# Nanobody mutations against a Trinickia DUF971 domain-containing protein

Target, a DUF971 domain-containing protein from Trinickia (possibly one domain of it): METPQRIALNRTVRTLTVHWQDGRVDEFSDSTLRANCPCSACRRIRLQGGTIAIADEVAVFGIQPMGYGIQLVFSDGHSQGIYPWVYLDALAPRALVLQT

Starting nanobody (numbered sequentially, not by an antibody scheme): DVQLVESGGGLVQPGGSLRLSCAASGRTSSRATMGWFRQAPGKAREFVVAITGGGTIRDAVSLEGRFTISRDNAKNTVYLQINSLRPEDTAVYYCASEDENIVIITGSGWFMRYWGQGTLVTVSS

Structure prediction before any mutation:
Amino acid sequence: METPQRIALNRTVRTLTVHWQDGRVDEFSDSTLRANCPCSACRRIRLQGGTIAIADEVAVFGIQPMGYGIQLVFSDGHSQGIYPWVYLDALAPRALVLQT
Amino acid sequence: DVQLVESGGGLVQPGGSLRLSCAASGRTSSRATMGWFRQAPGKAREFVVAITGGGTIRDAVSLEGRFTISRDNAKNTVYLQINSLRPEDTAVYYCASEDENIVIITGSGWFMRYWGQGTLVTVSS
Repeated sequence: METPQRIALNRTVRTLTVHWQDGRVDEFSDSTLRANCPCSACRRIRLQGGTIAIADEVAVFGIQPMGYGIQLVFSDGHSQGIYPWVYLDALAPRALVLQT
Repeated sequence: DVQLVESGGGLVQPGGSLRLSCAASGRTSSRATMGWFRQAPGKAREFVVAITGGGTIRDAVSLEGRFTISRDNAKNTVYLQINSLRPEDTAVYYCASEDENIVIITGSGWFMRYWGQGTLVTVSS
């Protein structure tokens, strides 16, 4: 998965938008990103059938580019999650894959 | 409408140190990533170091840790400490800041909305 063309975080509406190299555009709410944090602790909670406790109106405070993905820093102090490009692609709304 | 003013540039000998300052005014935010870039004569502008709103620092690996950024939110000021100066560090040094509400990341890193006029650092024997 190559680095996206552009990533835009809008702190006003609390969304993150990924513009992929092929022209696809995917938009994620900050709360969706927090709920799906791929760090080991958050993944463990989800695998055990739990949900991550998220404060009302959680926001992304910062983005760290990592070459293969981004690290997100959230308003609740959570910063352990690194989101690889392949993970963001998988988290995005899926198109039906049609065999041609 | 953020204004950035760099200061602290000048002439130094190889092996010396300098501390640059960047005072921010206008609609500033402690959440905005701020950073330092430089442009040597005849070369493209290059990334030096940045500090995020959360205090995380990212520097250019090629600079071998000789460049240290710090931030004083009470004064709306970022600093660049440059150590072990070499002639190839001669450049105009620019302070830059992202927009407080819209963060853009491209292939080259953070897109900086606001730029200072630059301060010249000359390293010569």

All structures and binding outcomes here are computational predictions, and none came from an assay.

## 1. V103Q

The model suggested that V103Q, in CDR3, enhanced recognition of the target. The starting nanobody had no reliable pose, whereas Q103 paired its backbone with target L9, packed against target L9 and I63, and hydrogen-bonded to the I63 backbone. Glutamine is longer than valine and has a polar tip, which probably let it bridge these two target strands. This mutant became the reference.

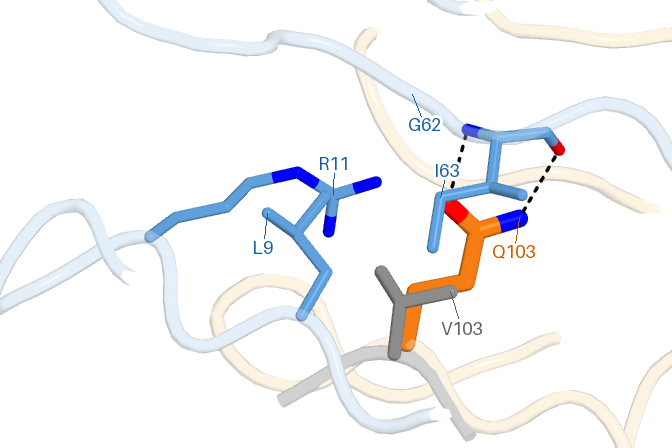
V103Q beside target L9, R11, G62 and I63, with the old side chain in gray, the new one in orange and target residues in blue. Throughout, dashed lines are the polar contacts of just the one model drawn; a bond that most other predictions lack is treated as absent in the text.

## 2. R58H + N101G

Predicted engagement of the target waned sharply with R58H + N101G, and the pose became uncertain. In the reference, R58 in CDR2 lay against target Q64 and M66, while N101 in CDR3 made a backbone hydrogen bond with target R11. Glycine can still make that bond, but its flexibility may have loosened the loop. This mutant alone could not separate the two mutations.

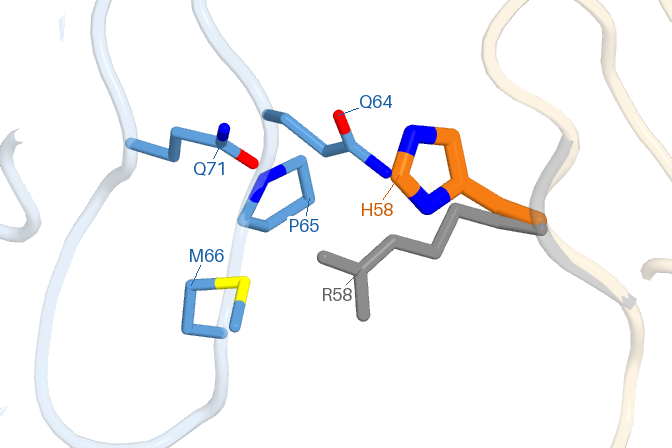
R58H near target Q64, P65, M66 and Q71, with the mutant laid onto the reference pose.

## 3. I105E

Computationally, the binder carrying I105E bound far less favorably than the reference and had no dependable pose. I105 in CDR3 had paired its backbone with target I7 and rested its side chain on target I63 and P65. Placing a charge against that nonpolar patch was the likely cost.

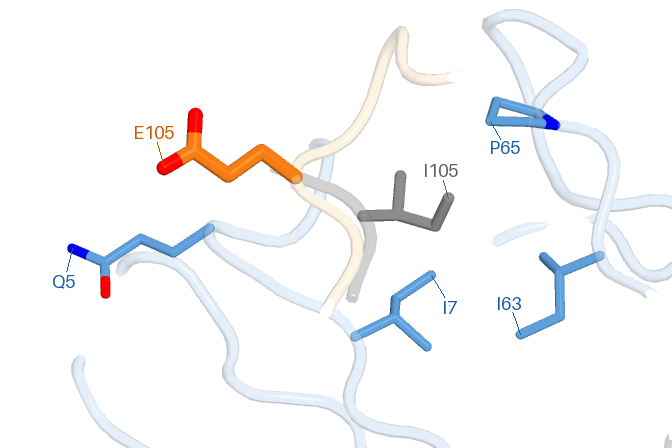
I105E with target Q5, I7, I63 and P65.

## 4. R31Y + R58E + I105T

The predicted effect of R31Y + R58E + I105T was strongly unfavorable, and no pose could be trusted. R31 in CDR1 had only grazed target R11, R58 had packed against target Q64 and M66, and I105 had covered target I63 and P65. A smaller, more polar threonine could have left that patch poorly covered, though either other mutation may have contributed.

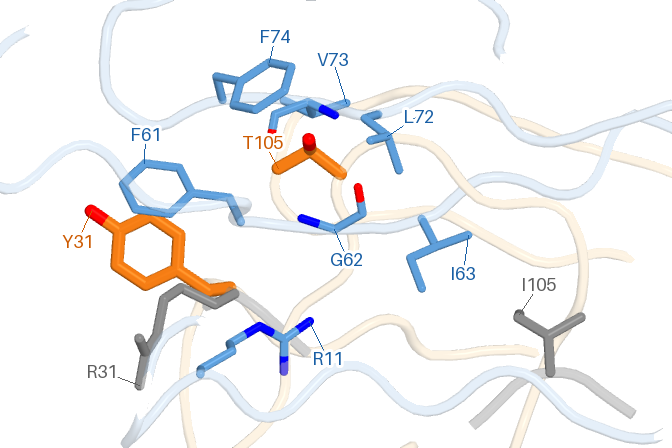
I105T and R31Y with target R11, F61, G62, I63 and V73, with the mutant laid onto the reference pose.

## 5. R58H + G107R

R58H + G107R amounted to an upgrade in predicted binding. G107 in CDR3 had only brushed target T3 and Q5, while R107 lay along Q5 and hydrogen-bonded to target Q21. H58 kept the contact with target Q64 but not M66, and binder W110 lost its packing on Q64. Arginine's reach to a new polar partner plausibly outweighed these losses. Both mutations were carried into the new reference.

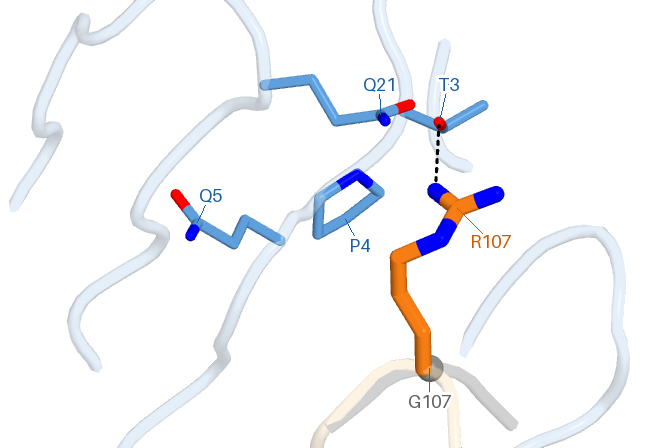
G107R with target T3, P4, Q5 and Q21.

## 6. R31D

The model suggested that R31D severely hindered recognition, leaving no well-defined pose. R31 had made only glancing contact with target R11, and an acid beside that arginine might have seemed attractive. The contacts did not explain the loss.

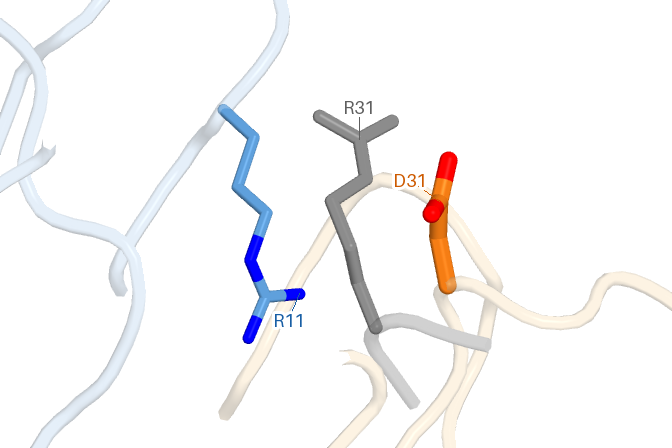
R31D beside target R11.

## 7. R107G

Modelled engagement waned with R107G. The packing on target Q5 and the hydrogen bond to target Q21 gave way to faint contact with target P4 and Q5. This reversion showed that R107 contributed in its own right. The mutant still held a pose and differed from mutant 2 only in retaining N101, which implicated N101G in that earlier loss.

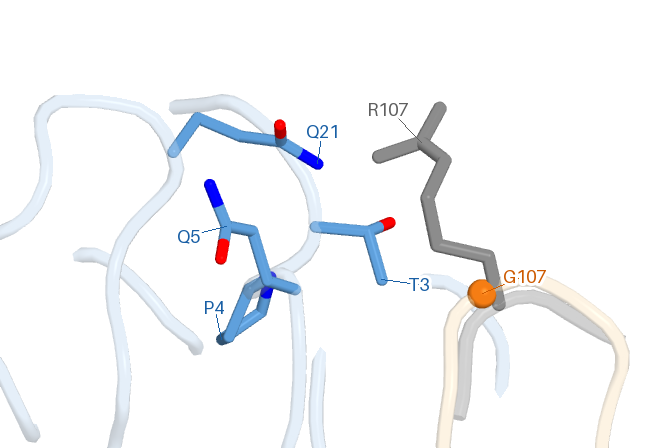
R107G with target T3, P4, Q5 and Q21.

## 8. R31Q + T56Q

Computationally, R31Q + T56Q bound comparably to the reference. Q31 packed against target F61, where R31 had merely skimmed target R11. In CDR2, Q56 kept threonine's hydrogen bond to target Q64 and added packing there, and binder H58 gained a hydrogen bond to the same residue. The extra contacts brought no net gain, so the reference stayed. A positive charge at 31 appeared dispensable, at least in this pairing.

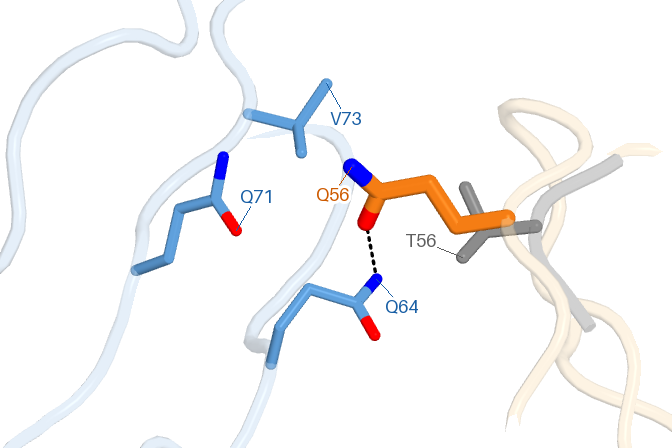
T56Q with target Q64, Q71 and V73.

## 9. T52V + I104V + W110Y

The predicted effect of T52V + I104V + W110Y was strongly favorable. T52 in CDR2 had made no lasting contact, whereas V52 packed against target G62 and I63, and binder T56 now rested on target V73. In CDR3, V104 kept isoleucine's contact with target R6 but gave up A8, and Y110 lay on target P65 as tryptophan had.

Replacing threonine's hydroxyl with a methyl may have seated CDR2 better on this nonpolar stretch, although no mutant isolated that change. All three mutations entered the new reference.

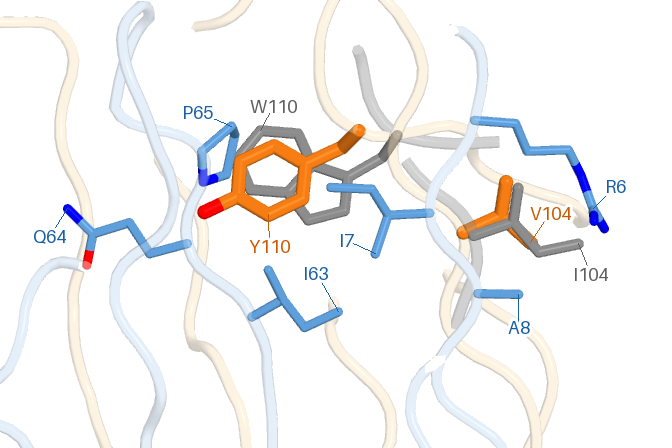
I104V and W110Y with target R6, I7, A8, I63, Q64 and P65.

## 10. H58F + T106R + G109P

H58F + T106R + G109P proved a steep downgrade in predicted binding, with no credible pose. H58 had packed against target Q64 and P65, while T106 and G109 in CDR3 had lightly touched target Q5 and P65, respectively. Proline may have forbidden a loop shape that glycine allowed, but the bulkier residues at 58 and 106 were also possible causes.

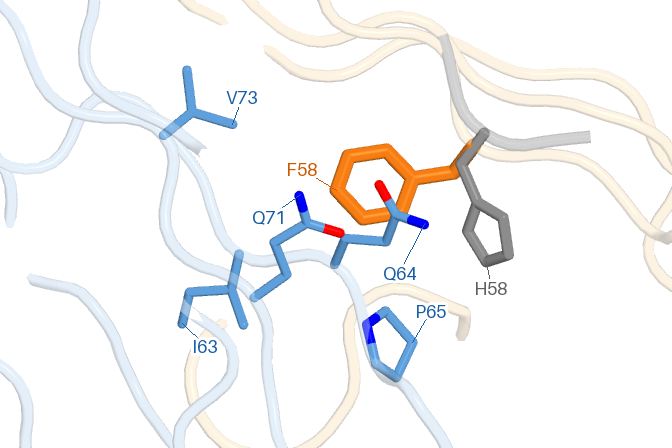
H58F near target I63, Q64, P65, Q71 and V73, with the mutant laid onto the reference pose.

## 11. R31D + I57F

The model suggested that R31D + I57F greatly hindered recognition. R31 packed against target F61 in the current reference, but D31 only skimmed F61 and R11. In CDR2, F57 lost isoleucine's slight contact with target Q64, and binder V52 came off target I63. Aspartate may be too short and charged to lie on an aromatic ring as arginine and glutamine did, though I57F could have shared the blame.

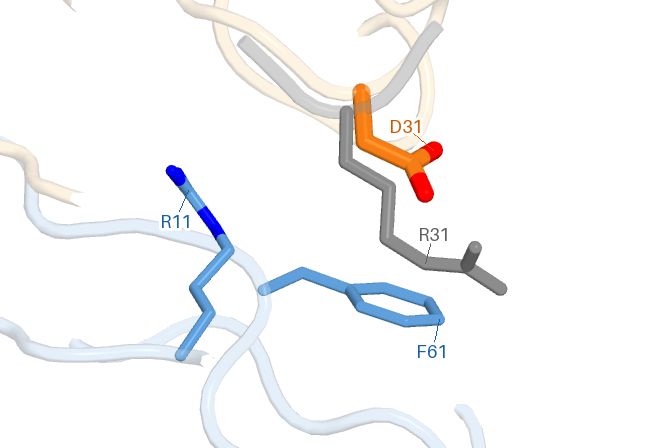
R31D with target R11 and F61.

## 12. N101D + Q103V + R107N

Predicted engagement fell steeply with N101D + Q103V + R107N, and the pose was no longer reliable. The mutations struck three CDR3 anchors: N101 at target R11, Q103 at target L9, G62 and I63, and R107 at target Q5 and Q21. Losing Q103 and R107 was probably costly, since each had helped when tested alone. The effect of N101D remained unresolved.

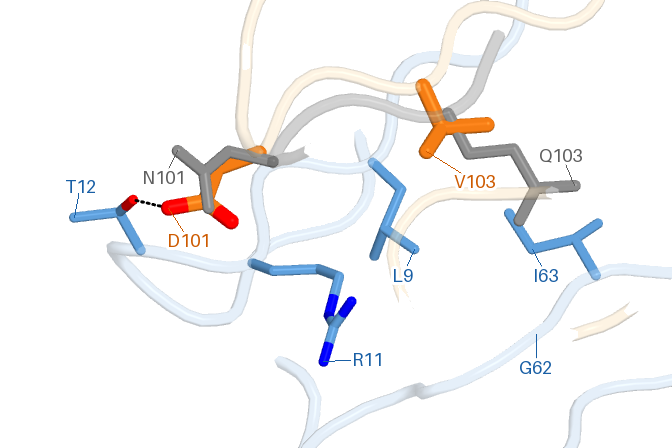
Q103V and N101D with target L9, R11, T12, G62 and I63.

## 13. I57L + Y110F

Computationally, I57L + Y110F bound much less favorably than the reference. F110 still lay on target P65, while L57 lost the faint contact with target Q64. Binder V52 gained packing on Q64, but T56 lost its packing on target V73 and H58 its packing on Q64. These shifts hinted that isoleucine at 57 helped position CDR2, although the missing tyrosine hydroxyl could also have mattered.

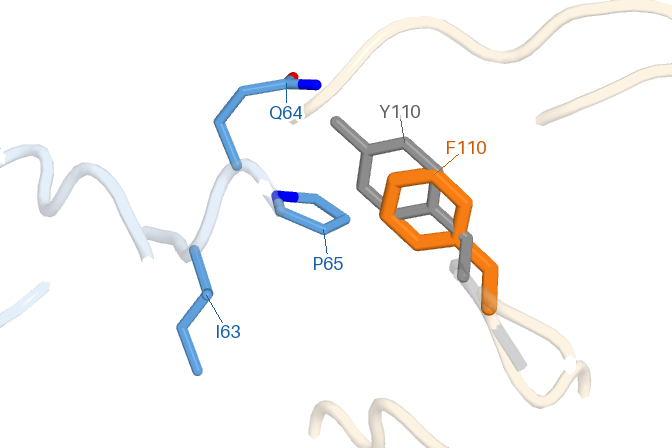
Y110F with target I63, Q64 and P65.

## 14. E100W + I102Q + Y110W

The predicted effect of these three CDR3 mutations, E100W + I102Q + Y110W, was markedly unfavorable. W100 only brushed target R11 and T12, little more than glutamate had done at R11. Q102 traded isoleucine's packing on target N10 for loose contact with L9, N10 and R11, while W110 stayed on target P65. Binder H58 and N101 gained hydrogen bonds to target Q64 and T12, respectively, but V52 lost target I63. The new polar contacts apparently did not make up for the lost packing.

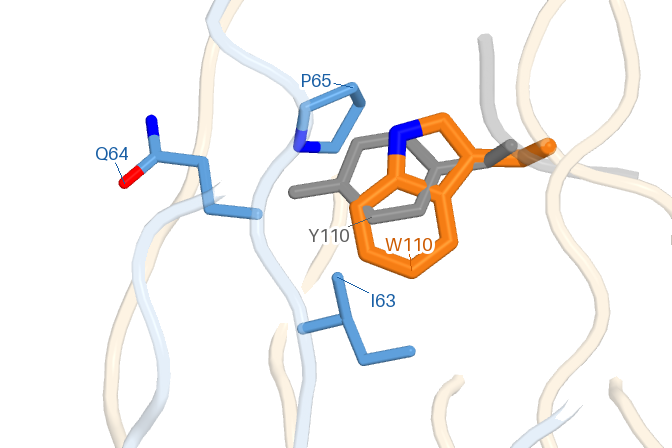
Y110W with target I63, Q64 and P65.

## 15. R107H + Y110E

R107H + Y110E was a major downgrade in modelled binding and left the pose undetermined. Histidine probably lacked arginine's reach along target Q5 to Q21, and glutamate offered no ring to lay against target P65. Either change could have been responsible.

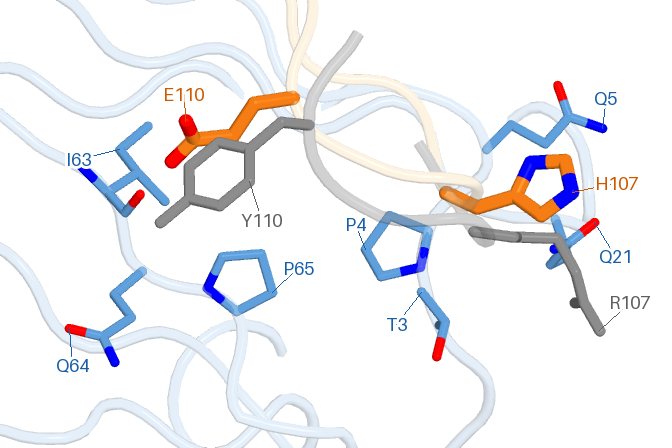
R107H and Y110E with target T3, P4, Q5, Q21, I63, Q64 and P65.

## 16. A32L + T56A + V104Q

The model suggested that A32L + T56A + V104Q strongly hindered recognition. L32 in CDR1 grazed target R11 just as alanine had. Q104 replaced valine's packing on target R6 with a hydrogen bond and also packed against target A8. However, A56 lost threonine's contact with target V73 and only brushed Q64, and binder V52 left target I63. Weakened CDR2 packing was a plausible cause, though it was not isolated.

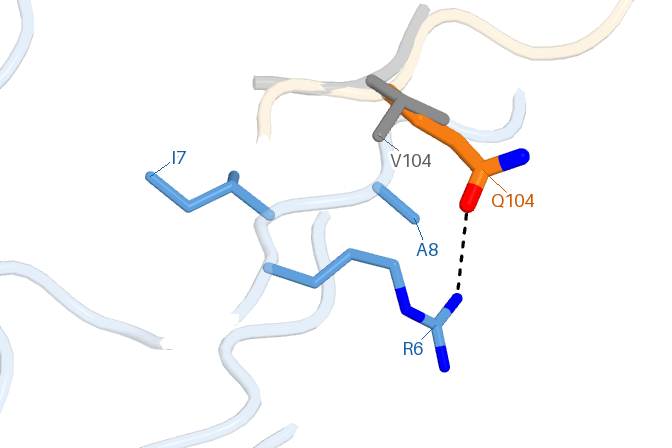
V104Q with target R6, I7 and A8.

## Final design and what the target wants

The best design was mutant 9, carrying T52V + R58H + V103Q + I104V + G107R + W110Y. It had a confidently modelled interface and was predicted to bind far better than the start.

Final sequence: DVQLVESGGGLVQPGGSLRLSCAASGRTSSRATMGWFRQAPGKAREFVVAIVGGGTIHDAVSLEGRFTISRDNAKNTVYLQINSLRPEDTAVYYCASEDENIQVITRSGYFMRYWGQGTLVTVSS

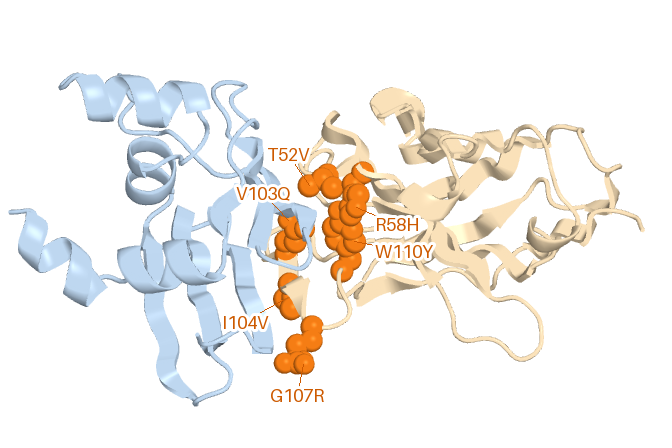
The whole final complex, with the target in pale blue, the binder in pale orange and side chains that differ from the start as orange spheres.

The predictions favored a CDR3 running along the target's Q5–N10 strand, with binder N101, Q103 and I105 pairing their backbones with target R11, L9 and I7. The best-supported side chains were glutamine at 103, reaching across to target I63, nonpolar isoleucine at 105, covering target I63 and P65, and long, polar arginine at 107, reaching target Q21.

Other preferences came from combined mutations and were less certain. In CDR2, they were a small nonpolar V52 on target G62 and I63, T56 on target V73, H58 on target Q64 and P65, and isoleucine kept at 57. In CDR3, they were compact nonpolar residues at 102 and 104, against target N10 and R6, and tyrosine at 110 on target P65. In CDR1, arginine or glutamine at 31 could lie on target F61.

The predictions argued against acids at 31 and 105, glycine at 101 or 107, and a return to valine at 103. Added hydrogen bonds did not rescue mutants that also lost packing, and every mutant in which binder V52 lost its contact with target I63 was predicted to bind far worse.